# Mutating a minibinder against 2-deoxyglucose-6-phosphate phosphatase

The target was 2-deoxyglucose-6-phosphate phosphatase from Pentapetalae.

Target sequence: MSVERTLKKLVSGVILDLDGTLLNTDGIVSEILKVFLVKYGKQWDGREAPHIVGKTPTEAAAAVVEDYGLPLSTDEFLSQFYPMLSDQWRNIKAVPGANRLINHLRGHGVPMALASNSSRSNIEAKIFHHAGWKESFSAIVGGDEVKAGKPSPEIFLEAAKRLNMDPSSFLVIEDSM

Starting binder: MSSFFTIHIKKPNRNFGYLIALFLEEYIELEEKDKKSVTLDFSDLPDDATDEEVKEYYEKNKKNFKYKKKQ

Modelled complex:
Amino acid sequence: MSVERTLKKLVSGVILDLDGTLLNTDGIVSEILKVFLVKYGKQWDGREAPHIVGKTPTEAAAAVVEDYGLPLSTDEFLSQFYPMLSDQWRNIKAVPGANRLINHLRGHGVPMALASNSSRSNIEAKIFHHAGWKESFSAIVGGDEVKAGKPSPEIFLEAAKRLNMDPSSFLVIEDSM
Amino acid sequence: MSSFFTIHIKKPNRNFGYLIALFLEEYIELEEKDKKSVTLDFSDLPDDATDEEVKEYYEKNKKNFKYKKKQ
């Protein structure tokens, strides 16, 4: 008796978001911000966490500088903070259950694509140490590889094209934070 | 206008991959073309749930998943 069903029966492929869906990017951002603020005698309290997600880097930096009273311009903050963050791309932890999802889809032969507003090179750096991930994605599309990133559907259509599959049979998985 | 159906994950836990797999195994092409997404909220499921408990959770909650319309 078999209790297992193949996912290919109902779904031709899955397009996965990266940050917030497979990787806990907000967690590493918070950790680095805590370290940064200590340098200026400030304490991150979580309740007034900067509005970094969903904003341009400039807008997020301006909010941090203002909220914590930092003696920095927005540009000075970015020039100091971003290298600290980018040095940690390899240390971003998977969201709980992300490995199980990827393994389940791969084990059932479901084609997977990764579609992220991050540049292709940043995507590669973020997934490098996650065993099995790079080879599990039959396509990887970065924000620098399309004319318009999310929420434009262009990046998802490009991912489906690279998989050479009917886009009407694909599902997109994203976080809803 | 999106041509894709989107699954939004809220409060993922260690079991969200198996829950999504169960959803995908029973996913049937949407009969109404006006639906664009569903939100799967896992906040009530313990991180240490067994696979049988996860399947039971899915069966109990699948009719209550929140869908959004394209319009």

All structures and binding effects here were computed, and experiments would be needed to confirm them.

## 1. F5I and E25Y

The variant carrying F5I and E25Y ranked worse than the starting design. Binder Ile5 kept the phenylalanine's contact with target Leu171 and its backbone hydrogen bond to Val172. In the binder's first helix, Glu25 had grazed target Leu7, Leu10 and His108, whereas Tyr25 lay against Val3. These contacts did not explain the loss.

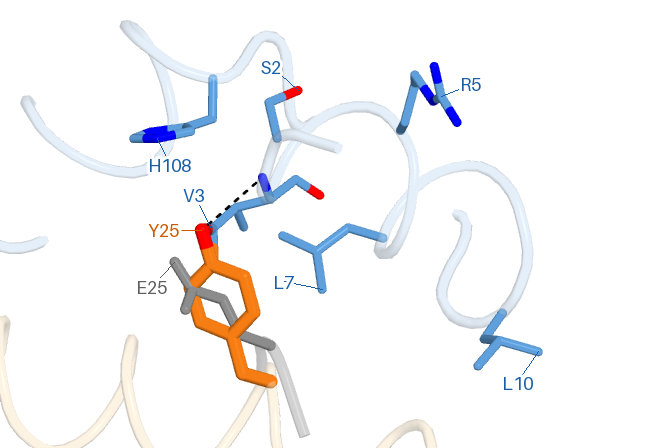
E25Y near target Val3, Leu7 and His108, with the old side chain gray, the new one orange and target residues blue. Each close-up shows one of several predicted models, with close polar atoms joined by dashes; some don't hold up in repeat predictions, and the text doesn't count them.

## 2. I7K and L24F

I7K with L24F gave a large predicted loss. Binder Ile7 had sat in a strand paired with the target's, contacting target Leu171 and Ile173, while the binder's helical Leu24 met target Leu7 and Leu171. The variant could not be placed reliably. A charge in this hydrophobic patch, or crowding by phenylalanine, may have been responsible.

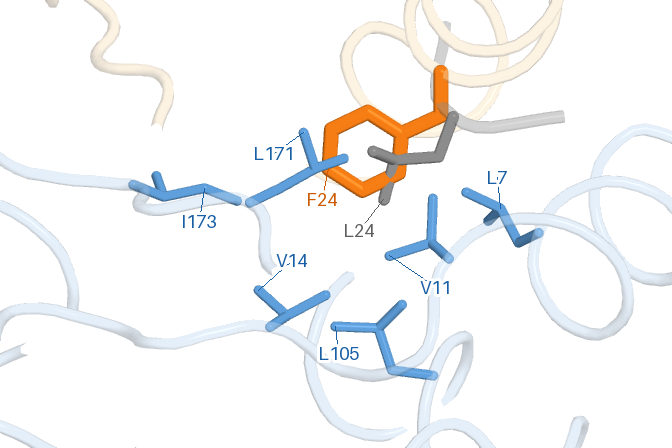
L24F beside target Leu7, Val11 and Leu171.

## 3. H8Y and N13H

Together, H8Y and N13H were predicted to impair binding. On the binder strand, Tyr8 leaned on target Glu174, whereas His8 had met Ser176. Binder loop residue 13 only skimmed target Pro96 and Gly97 in either form, so the shifted strand contact was a possible cause.

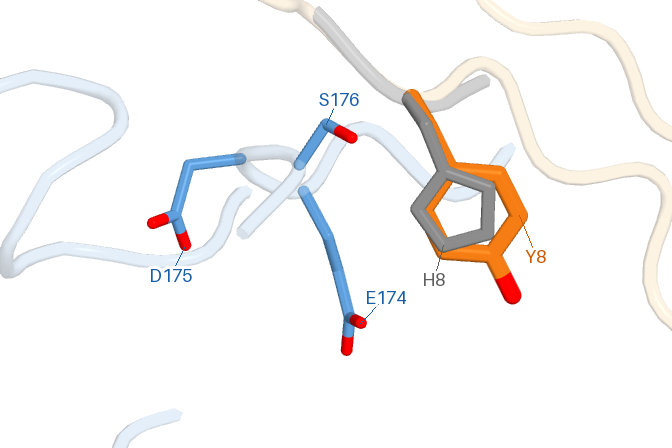
H8Y alongside target Glu174, Asp175 and Ser176.

## 4. R14E and F16M

R14E plus F16M made a better predicted binder, which became the current lead. In the binder loop, Arg14 had brushed target Pro96, Gly97 and Arg100; Glu14 settled against Pro96. Binder Met16 retained only target Gly97 from the phenylalanine's broader footprint. Removing a positive charge near target Arg100 may have relieved repulsion, though neither mutation was tested alone.

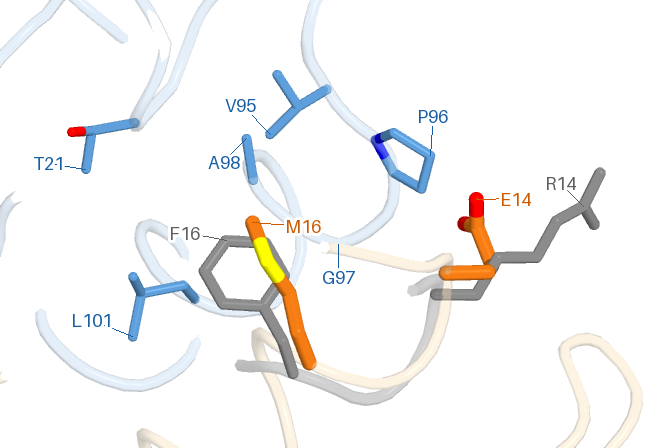
R14E and F16M near target Pro96, Gly97, Ala98 and Leu101.

## 5. I7F and Y18V

Combining I7F and Y18V was computed to be strongly unfavorable. Binder Phe7 preserved the backbone hydrogen bonds to target Val172 and Glu174 but contacted Leu171 instead of Ile173. The binder's helical residue 18 stayed marginal to target Arg100. The aromatic ring probably fitted the strand interface less well than isoleucine.

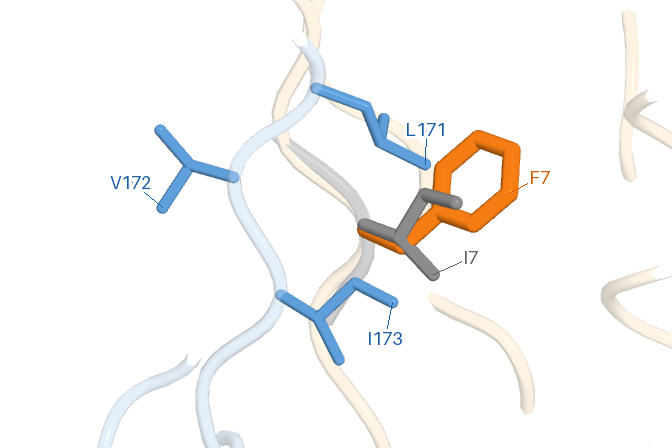
I7F by target Leu171, Val172 and Ile173.

## 6. S3D and I28P

S3D and I28P brought a predicted gain, and both were carried forward. Binder residue 3 made no lasting target contact before or after. In the first helix, Ile28 had scarcely reached target Lys9, while Pro28 rested on target Leu10. Proline's compact ring may have suited that hydrophobic neighbor, although an effect of the added charge remained possible.

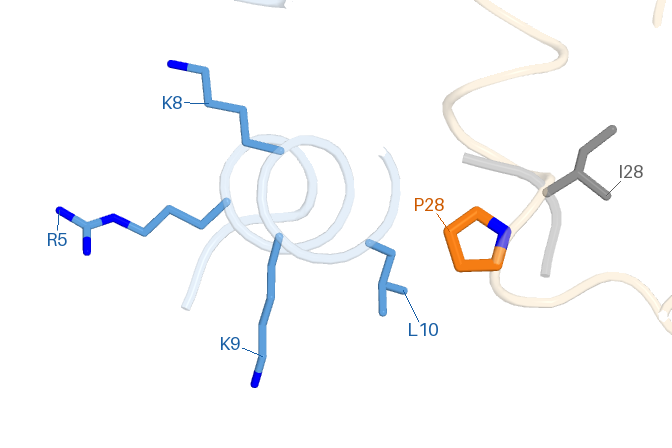
I28P next to target Lys9 and Leu10.

## 7. I9V and D51P

With I9V and D51P, the design ranked worse than the current lead. Binder Val9 kept the backbone bonds to target Glu174 and Ser176 but, one carbon shorter, lost contact with Ile173. In the binder's second helix, Pro51 removed the aspartate's salt bridge to target Arg100. Either loss could have mattered.

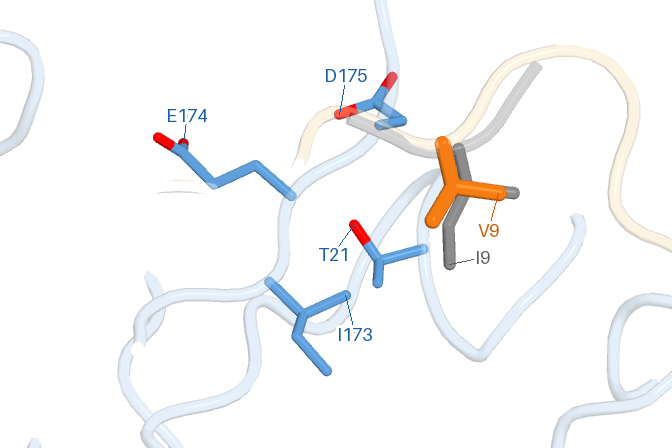
I9V near target Ile173 and Glu174.

## 8. I7T and K10Y

The I7T and K10Y variant was a poorer predicted binder. Binder Thr7 maintained strand pairing but gave up the packing against target Leu171 and Ile173. Further along, Tyr10 met target Ser176 more fully than lysine had. That apparently could not offset a smaller, polar side chain on a hydrophobic surface.

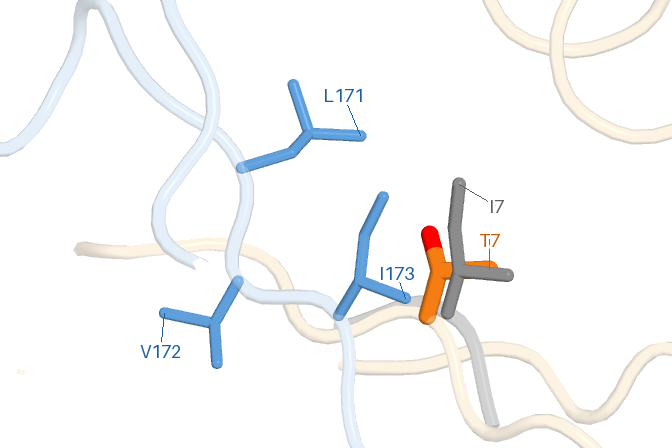
I7T beside target Leu171 and Ile173.

## 9. I7W and I9A

Pairing I7W with I9A was predicted to impair binding severely. Both binder isoleucines had pressed against target Ile173, and no dependable bound arrangement emerged without them. Excess bulk at one position and too little at the other plausibly disrupted the strand pairing.

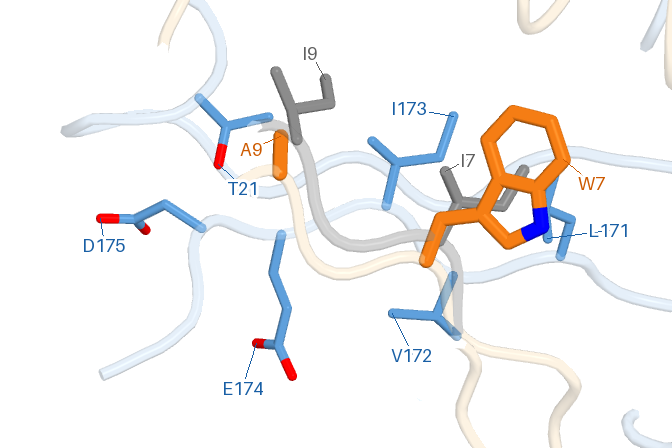
I7W and I9A along target residues Leu171 to Asp175.

## 10. I20M and E25L

I20M and E25L left predicted binding essentially unchanged and were not kept. On the binder helix, Met20 added target Ile173 to the existing Leu101 contact, and Leu25 reached target His108, where glutamate had lacked a stable partner. Binder Met16 lost target Ala98. The extra hydrophobic contact brought no evident net benefit.

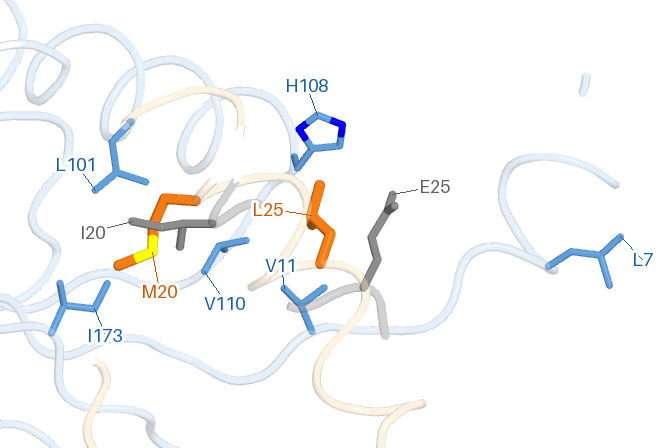
I20M and E25L among target Leu101, His108 and Ile173.

## 11. P12A and E14S

The loop mutations P12A and E14S produced a predicted loss. Binder Ala12 still met target Val95, but Ser14 only grazed target Pro96, where glutamate had packed. Binder Asn15 also lost its hydrogen bond to target Arg100. Removing proline's rigidity or glutamate's charge may have loosened the loop.

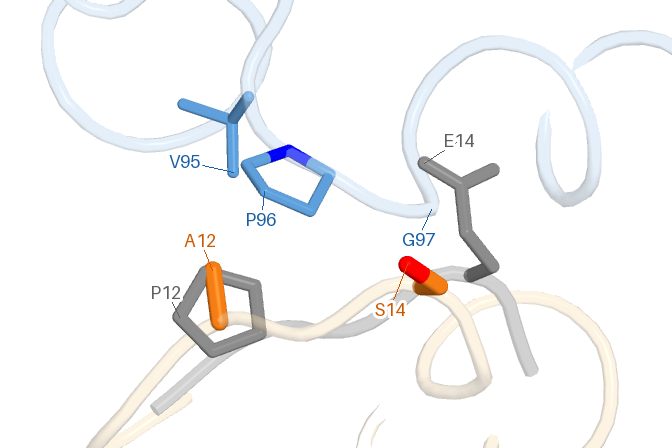
P12A and E14S by target Val95, Pro96 and Gly97.

## 12. P12A and E14T

P12A, this time with E14T, ranked worse than the current lead. Binder Thr14 preserved the contact with target Pro96, while Ala12 largely slipped off target Val95. The repeated loss suggested a role for binder Pro12, but both variants had also removed the negative charge at position 14.

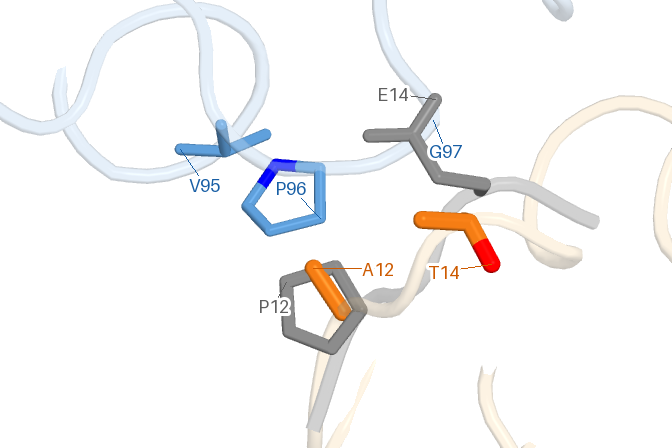
P12A and E14T near target Val95 and Pro96.

## 13. T6I and N13W

T6I with N13W yielded a much poorer predicted binder. Like threonine, binder Ile6 lay against target Val172 and Glu174, and Trp13 remained at the fringe of target Pro96 and Gly97. Binder Ile7 lost target Leu171, but such modest changes did not account for so large a drop.

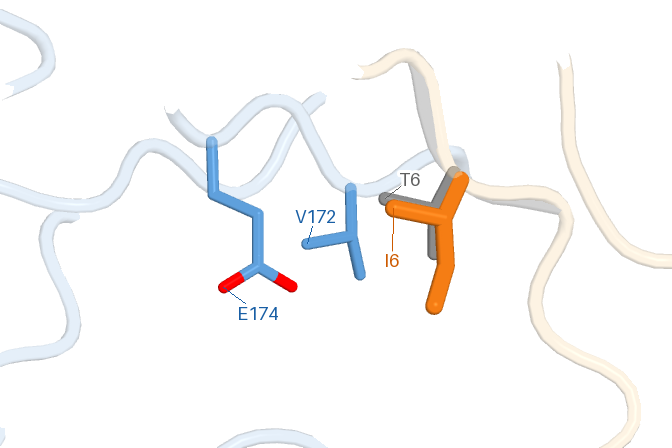
T6I against target Val172 and Glu174.

## 14. E14Y and M16N

E14Y and M16N were computed to be unfavorable. Binder Tyr14 spread across target Val95, Gly97, Ala98 and Leu101 and hydrogen-bonded to the backbones of Thr21 and Pro96. However, Asn16 surrendered methionine's packing, and binder Phe4, Thr6 and His8 lost target Phe170, Glu174 and Ser176, respectively. Accommodating tyrosine may have shifted the binder at the strand's expense.

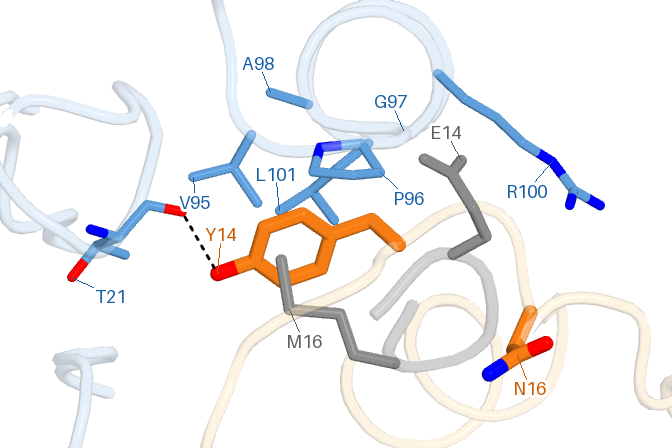
E14Y and M16N near target Thr21, Pro96 and Leu101, with the old binder laid onto the new pose.

## 15. I7Y and P12I

Introducing I7Y and P12I led to a large predicted loss. Binder Ile7 had covered target Leu171 and Ile173, and Pro12 had met target Val95; the variant's placement was too uncertain to assign contacts. The result again suggested that position 7 accommodated aromatic rings poorly, though losing proline could have contributed.

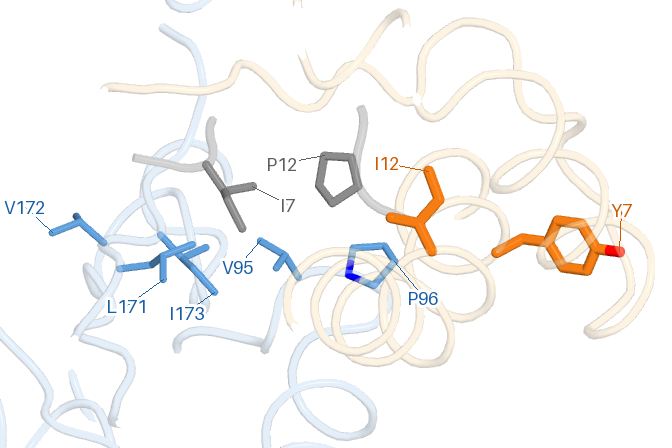
I7Y and P12I near target Val95, Leu171 and Ile173, with the variant laid onto the earlier design's pose.

## 16. L24I

L24I alone was predicted to improve binding and joined the current lead. Binder Ile24 contacted target Val11 and Leu171, just as leucine had, while binder Ile7 lost target Leu171 and binder Met16 lost target Ala98. The contacts offered no clear explanation; branching closer to the backbone may have fitted this hydrophobic patch better.

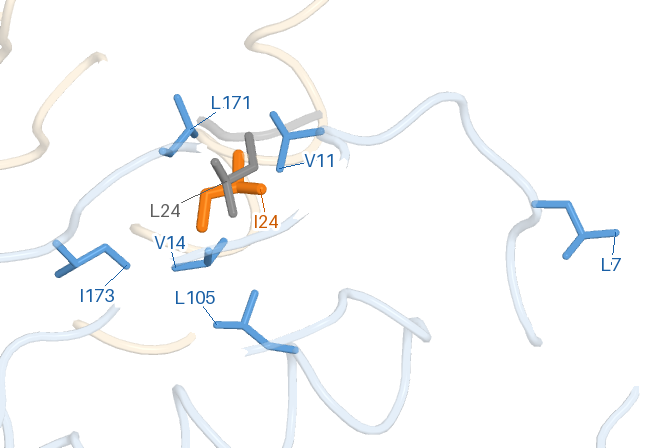
L24I beside target Val11 and Leu171.

## The resulting design

The best design carried S3D, R14E, F16M, L24I and I28P. It ranked far better than the start, with a confidently predicted interface.

Final binder: MSDFFTIHIKKPNENMGYLIALFIEEYPELEEKDKKSVTLDFSDLPDDATDEEVKEYYEKNKKNFKYKKKQ

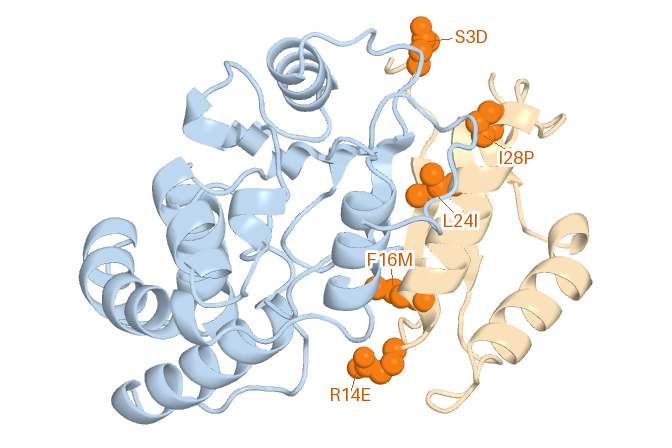
The final complex, with the target pale blue, the binder pale orange and mutated side chains as orange spheres.

## What this target wants from a binder

The predictions favored a binder strand whose backbone paired with target Val172, Glu174 and Ser176, with binder Ile7 and Ile9 against target Ile173. Just before the strand, binder Phe4 occupied a hydrophobic cluster including target Ile15, Phe156 and Phe170.

In the binder's first helix, they favored aliphatic Ile24 against target Val11 and Leu171, the only mutation tested alone. The preferred designs also placed binder Pro28 by target Leu10, and binder Pro12, acidic Glu14 and flexible Met16 along target Val95 to Gly97. Binder Asn15 and Asp51 supplied polar partners for target Arg100.

The predictions disfavored variants with charged, polar or aromatic residues at binder position 7, smaller residues at 9, or replacements for Pro12 or Glu14, although each came with a second mutation. Added contacts alone did not ensure a predicted gain, particularly when packing along the strand was lost.